# Single changes to a minibinder against a Rhodococcus DUF732 protein

The target was a DUF732 domain-containing protein from Rhodococcus tukisamuensis, possibly represented by just one domain. Its site comprised helices and nearby loops, mixing nonpolar and charged side chains. All structures and effects described here are model predictions, and none has been tested experimentally.

Target sequence: MPPAGIQASEPATPEPVAAVSDPVDARSPEQVVAESGDKGQRYLRALRGAGIPPAGMDAQEILYAQGLCRARAEGTSRAELLREFDAVGQAYSKFTPLSPGQVAEAYVVTAEQHYC

Starting binder, 79 residues: EISEEEMKKEIKKMAKKVNSPEFLKGLKKLAKKYGLDTPEKLEALRKIHLAYYAFTDYMKKQGKTKVPFKEQLRFKKLV

Computed backbone of the complex, before any changes:
């Protein structure tokens, strides 16, 4: 969940009348978490069990799973998925004794097992 | 595909928000809640949030209806 100082964009698809607001297609963090339902909550709990601590990034983590499952359905190999998560591994290894590779594996395997 | 230059521009834009006193106060509260309130962990958490907000700001500008997760991941490399 994002810190209190963050402004959520209003999702709107109004007719273009003035150049003030474009439609926001990305869901808000709260909407992402809520729409994932029980599956999202089980996935997040499984992530914690795999050694990825909670850090208030639930929406971002669910988005990782959604994108990963879509890429997998489109034929992206597990090896390529692991390479794509290397940046996440590098960033998150500061929160956990897991290596960057172990973090990447946790995200990929947990999504495959609990979200896809 | 978003260029590295565009990603850095979004990151610079969102850094003002992420470095504000209001955001940092909330971030410290969040970090304390999860046991991440050492200086090193707090900075890592700030960077992860910065990458996320730069990505979401980029998504709003693009009007996209699906999440390009590779672009989401690339923002983390740059913070």
């Amino acid at each position: 969940m994002p810190p209190a100082g963050i402004q959520a964009s209003e999702p709107a698809t109004p007719e273009p009348v003035a150049a003030v607001s474009d439609p926001v297609d990305a869901r808000s963090p709260e909407q992402v978490v809520a729409e994932s339902g029980d599956k999202g909550q089980r996935y997040l709990r499984a992530l914690r069990g795999a050694g990825i601590p909670p850090a208030g990034m639930d929406a971002q983590e669910i988005l990782y799973a959604q994108g990963l499952c879509r890429a997998r359905a489109e034929g992206t190999s597990r090896a390529e998925l692991l390479r794509e998560f290397d940046a996440v591994g590098q960033a998150y290894s500061k929160f956990t004794p897991l290596s960057p590779g172990q973090v990447a594996e946790a995200y990929v395997v947990t999504a495959e097992q609990h979200y896809c | 595909e978003i260029s590295e230059e565009e990603m850095k521009k979004e990151i610079k834009k969102m850094a003002k928000k992420v470095n504000s006193p209001e955001f940092l106060k909330g971030l410290k509260k969040l970090a304390k809640k999860y046991g991440l309130d050492t200086p090193e962990k707090l900075e890592a958490l700030r960077k992860i949030h910065l990458a996320y907000y730069a990505f979401t700001d980029y998504m709003k500008k693009q009007g996209k209806t699906k999440v390009p997760f590779k672009e989401q991941l690339r923002f983390k490399k740059l913070v």

In the starting complex, the binder's third helix lay against target Met57, Ala91, Tyr92 and Phe95, and its fourth against target Tyr64, Glu84 and Phe85. Each variant was made from, and compared with, the best design so far, termed the template.

## H49W

Binder His49, in the third helix, touched target Met57. Once H49W was introduced, the design became a tighter predicted binder, and this variant became the template. Tryptophan kept the contact, while the pose shifted and binder Val67 lost its backbone hydrogen bond to target Arg70. The larger ring probably covered the nonpolar methionine more fully.

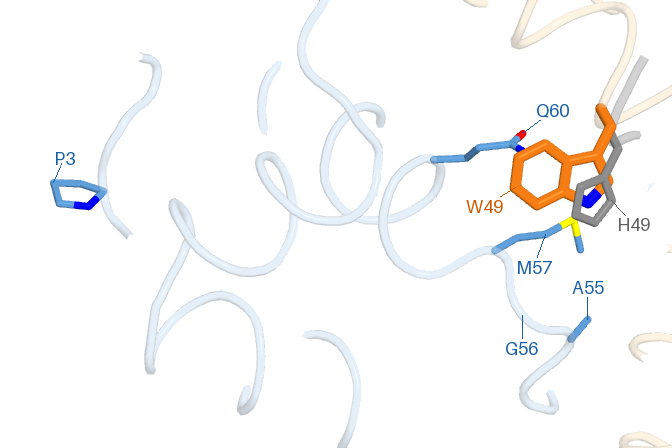
H49W near target Gly56, Met57 and Gln60, with the old side chain gray, the new one orange and target residues blue. These views use one predicted model apiece and draw its polar contacts as dashes; the discussion ignores those that don't recur across predictions.

## K70M

Binder Lys70, in the fourth helix, lay against target Glu84. With K70M, predicted binding held steady, and the template was retained. Methionine also touched Glu84, although binder Phe69 no longer did. The positive charge therefore seemed dispensable.

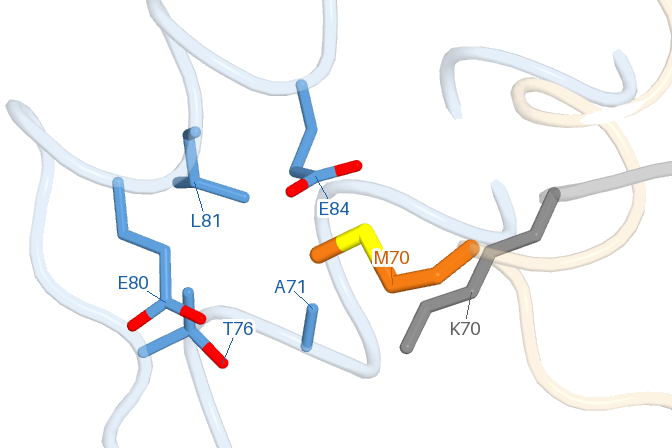
K70M near target Glu80, Leu81 and Glu84.

## W49S

Binder Trp49 rested on target Met57. The W49S variant was thought to leave the binder far less able to bind, and was discarded. No reliable binding arrangement emerged. Together with the histidine result, this suggested that the position needed a broad side chain, which small, polar serine could not supply.

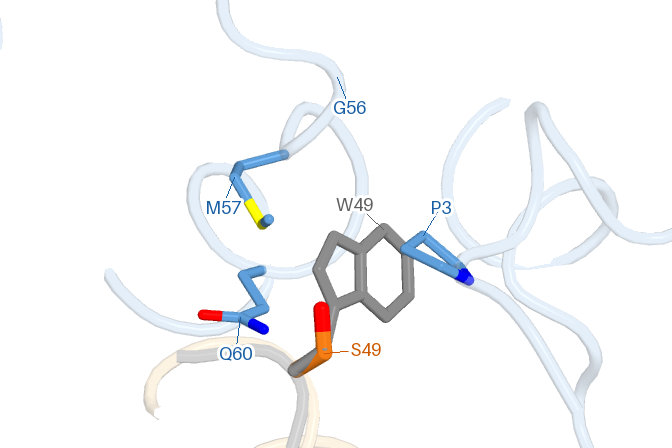
W49S near target Gly56, Met57 and Gln60.

## Q72F

Binder Gln72, in the fourth helix, touched target Leu63 and Tyr64. Once Q72F was introduced, the design became a weaker predicted binder, so glutamine stayed. Phenylalanine met the same residues, but binder Lys76 lost its hydrogen bond to target Tyr64. The rigid ring may have fitted less readily than flexible glutamine.

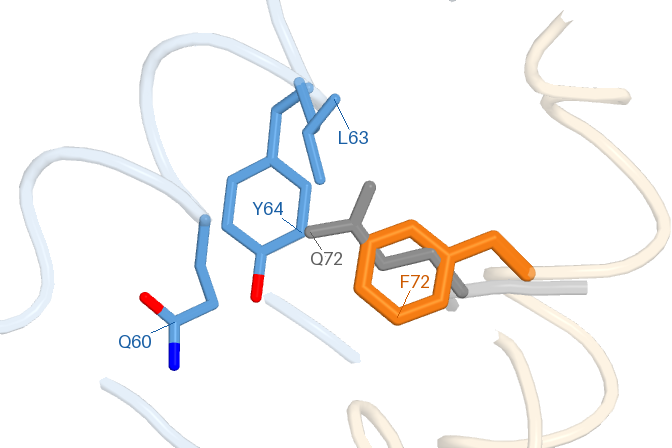
Q72F near target Gln60, Leu63 and Tyr64.

## Y34W

Binder Tyr34, in the second helix, lay along the target loop at Pro54, Ala55 and Gly56. With Y34W, modelled binding weakened, and the change was dropped. Tryptophan touched the same loop, but the pose shifted, perhaps to accommodate its wider ring.

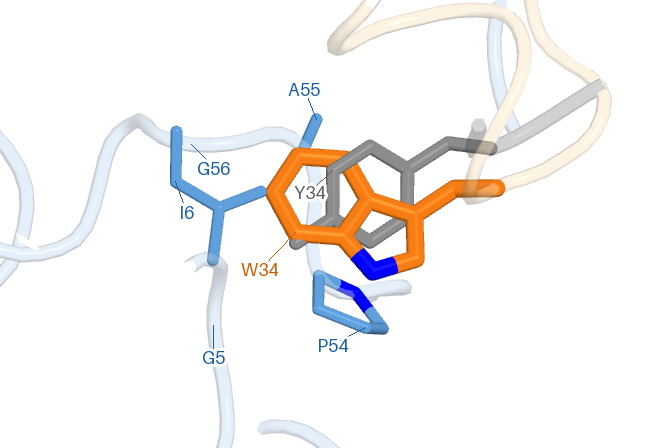
Y34W beside target Pro54, Ala55 and Gly56.

## V67L

Binder Val67, in the loop before the fourth helix, contacted target Leu63. The V67L variant was thought to leave the binder about as able to bind, and was not adopted. Leucine additionally reached target Gln66, but extending a nonpolar side chain toward this polar residue apparently added little.

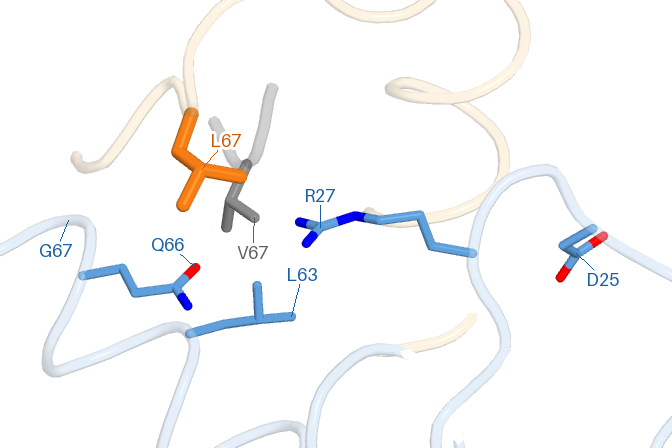
V67L near target Leu63, Gln66 and Gly67.

## K76Q

Binder Lys76, in the fourth helix, formed hydrogen bonds with target Gln60 and Tyr64. Once K76Q was introduced, the design became a tighter predicted binder and the new template. Glutamine gave up those bonds and settled against target Ala87 and Ala91. A shorter, neutral side chain may have suited these nonpolar surroundings by avoiding the cost of partly burying a charge.

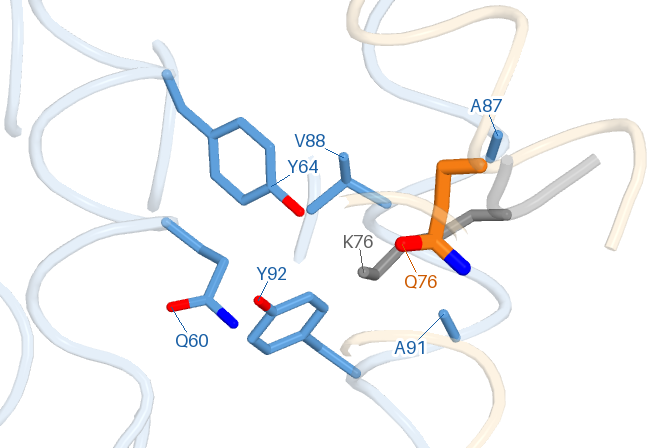
K76Q among target Gln60, Tyr64, Ala87 and Ala91.

## Q76Y

Binder Gln76 lay against target Ala87 and Ala91. With Q76Y, predicted binding weakened, and glutamine was kept. Tyrosine left the alanines, hydrogen-bonded to target Tyr64 and touched target Val88, and the pose shifted. Its ring may have been too bulky here; as with lysine, bonding to Tyr64 brought no net advantage over glutamine.

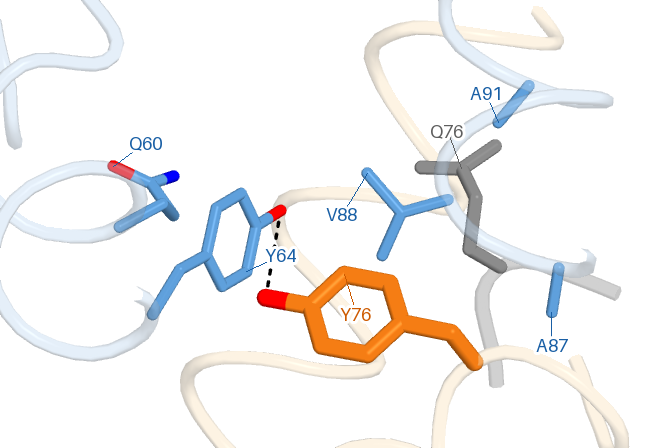
Q76Y among target Tyr64, Ala87, Val88 and Ala91.

## Y34R

Binder Tyr34 still covered target Pro54, Ala55 and Gly56. The Y34R variant was thought to leave binding about as strong, and the template stood. Arginine touched only Ala55, while binder Val67 regained its backbone hydrogen bond to target Arg70. That gain may have offset the loss, or full coverage of the loop may have mattered little.

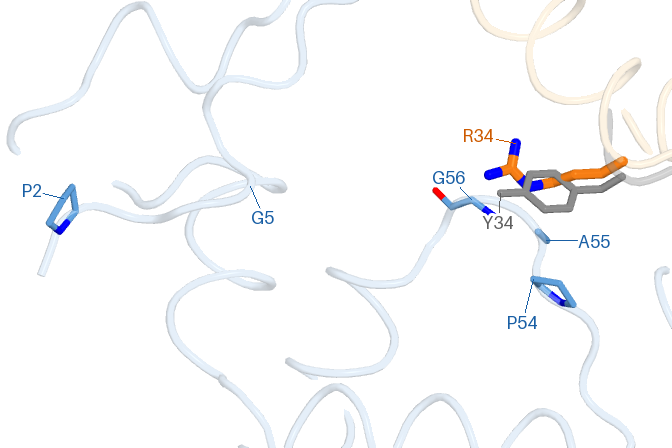
Y34R beside target Pro54, Ala55 and Gly56.

## Y52H

Binder Tyr52, in the third helix, hydrogen-bonded to the backbone of target Arg27 and touched target Pro29, Gln60 and Leu63. Once Y52H was introduced, the design was predicted to bind neither more tightly nor more weakly, and tyrosine remained. Histidine retained only the Gln60 contact, suggesting that tyrosine's longer reach contributed little.

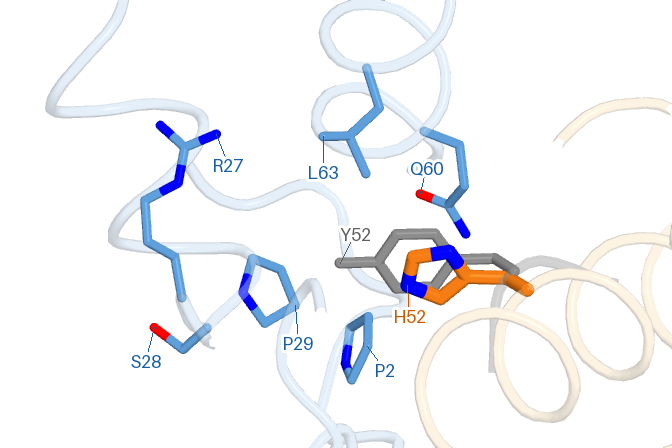
Y52H near target Arg27, Pro29, Gln60 and Leu63.

## I48V

Binder Ile48, in the third helix, sat in a hydrophobic patch formed by target Met57, Ala91, Tyr92 and Phe95. With I48V, computed binding weakened, and the variant was set aside. Valine, shorter by one carbon, no longer reached Ala91 and probably left the patch underfilled.

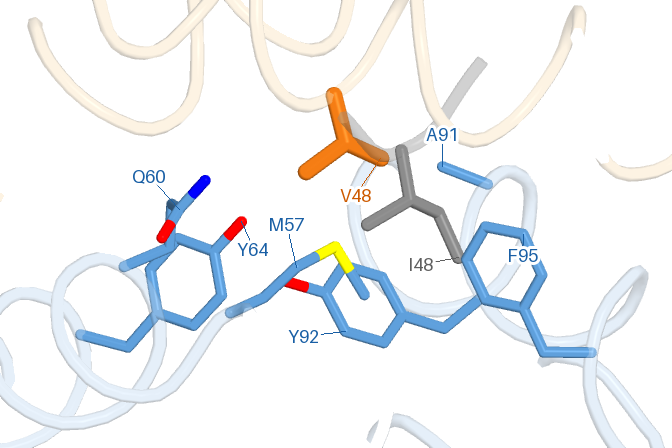
I48V among target Met57, Ala91, Tyr92 and Phe95.

## K41W

Binder Lys41, in the third helix, touched target Phe95. The K41W variant was thought to leave the binder far less able to bind, and was rejected. The complex could not be modelled with confidence, so no contacts explained the result. Possibly tryptophan could not fit where a slender, flexible lysine had.

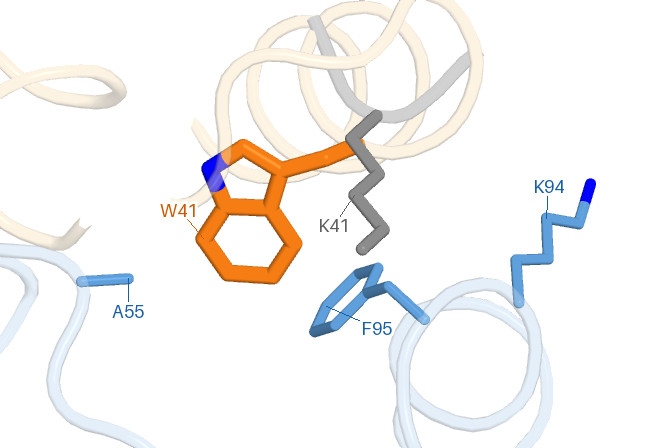
K41W near target Ala55, Lys94 and Phe95.

## I48L

Binder Ile48 contacted target Met57, Ala91, Tyr92 and Phe95. Once I48L was introduced, the design became a tighter predicted binder and replaced the template. Leucine kept those contacts and gained a backbone hydrogen bond with target Gln60. The pose shifted, and binder Val67 bonded to target Arg70 through its backbone again. Leucine matches isoleucine in size but branches farther from the backbone, which probably seated the helix better.

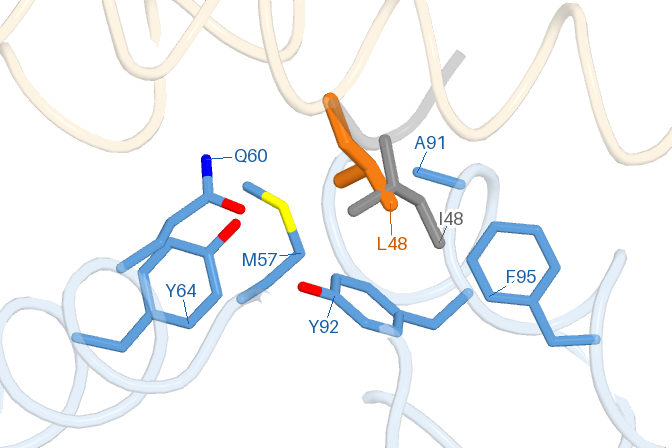
I48L among target Met57, Gln60, Ala91, Tyr92 and Phe95.

## L48H

Binder Leu48 occupied the hydrophobic patch and had a backbone hydrogen bond with target Gln60. With L48H, predicted binding weakened greatly, and leucine was retained. Histidine touched the same patch, but the Gln60 bond disappeared and binder Trp49 left target Met57. Burying a polar ring among nonpolar groups was probably costly.

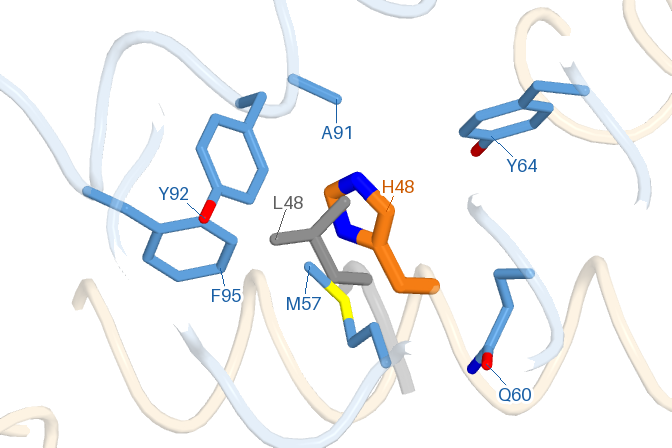
L48H among target Met57, Ala91, Tyr92 and Phe95.

## G63D

Binder Gly63, in the loop after the third helix, had no consistent contact with the target. The G63D variant was thought to leave the binder less able to bind, and was not kept. Aspartate made no lasting contact either, but the pose shifted and binder Leu48 lost its bond with target Gln60. The loop may have needed a backbone conformation most accessible to glycine.

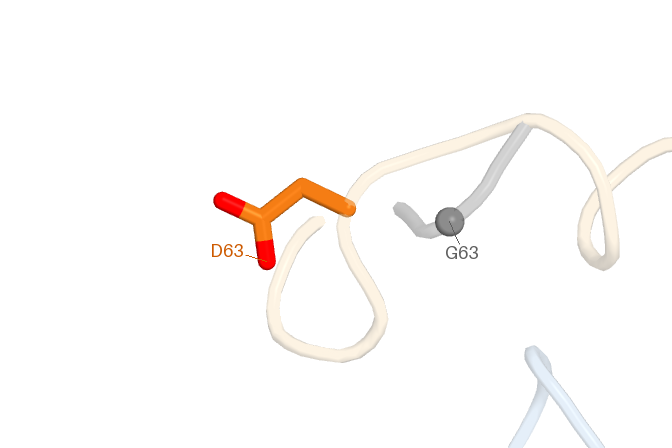
G63D, with the old binder laid onto the new pose and no target residue close enough to be drawn.

## Q72F on the updated template

Binder Gln72 still touched target Leu63 and Tyr64, now in a template carrying Leu48 and Gln76. Once Q72F was introduced, the design again became a weaker predicted binder, and glutamine stayed. Phenylalanine additionally reached target Gln60, while the pose shifted and binder Leu48 lost its bond with that residue. On both templates, the ring seemed to disturb neighboring hydrogen bonds.

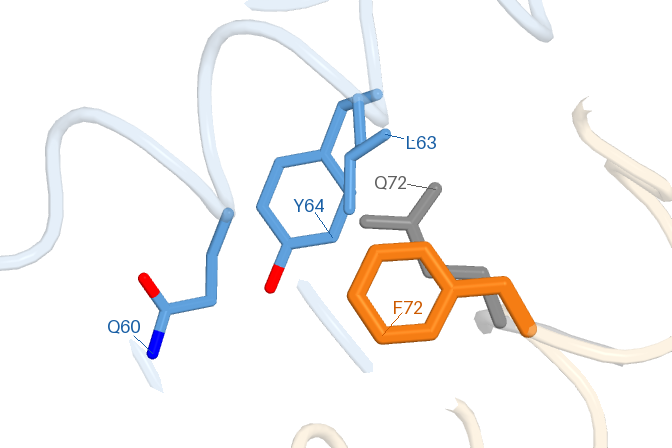
Q72F on the updated template, near target Gln60, Leu63 and Tyr64.

## F23K

Binder Phe23, in the second helix, had touched target Ile6 at the start but made no persistent target contact in this template. With F23K, modelled binding weakened sharply, and the change was discarded. Lysine likewise stayed off the target, so the interface offered no clear explanation. Phenylalanine may have supported the binder's own hydrophobic core.

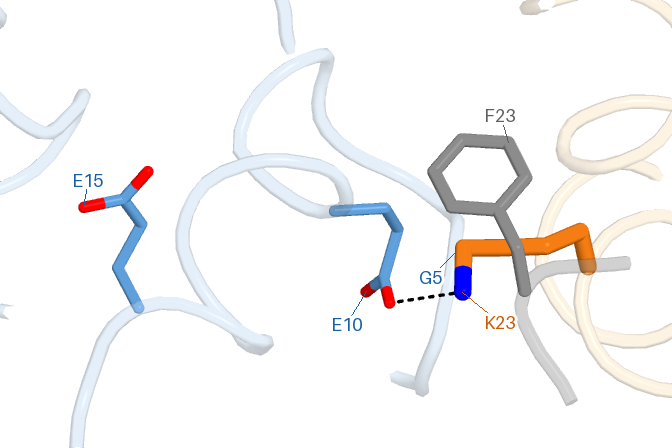
F23K near target Gly5, Glu10 and Glu15.

## Final design and preferences of the site

The best design overall carried H49W+K76Q+I48L. It was predicted to bind far better than the starting design, with a confidently modelled interface.

Final sequence: EISEEEMKKEIKKMAKKVNSPEFLKGLKKLAKKYGLDTPEKLEALRKLWLAYYAFTDYMKKQGKTKVPFKEQLRFQKLV

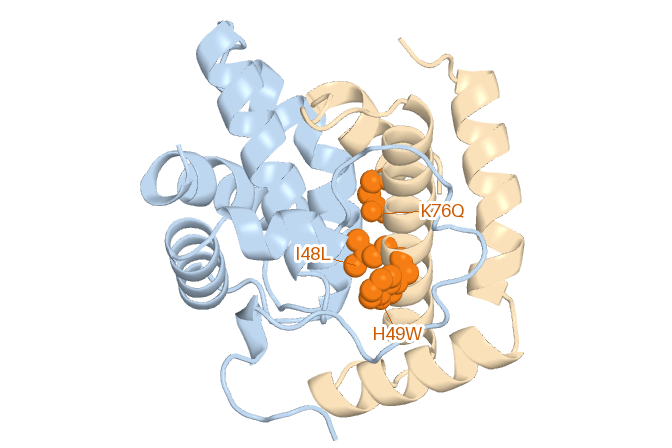
The whole final complex, with the target pale blue, the binder pale orange and the side chains that differ from the start as orange spheres.

The predictions favored a closely fitted nonpolar center: leucine at binder position 48 against target Met57, Ala91, Tyr92 and Phe95, and a large aromatic ring at 49 over target Met57. In the fourth helix, they favored glutamine at 76, beside target Ala87, and at 72, beside target Leu63 and Tyr64. Binder Phe69 and Leu73 made extensive contacts around target Phe85 but were never varied.

Binder positions 52, 67 and 70 tolerated the alternatives tried, and 34 tolerated arginine. The predictions argued against shortening the side chains at 48 or 49, making 48 polar, and placing bulkier rings at 34, 41, 72 or 76. They also favored keeping binder Phe23 and Gly63, although neither consistently touched the target.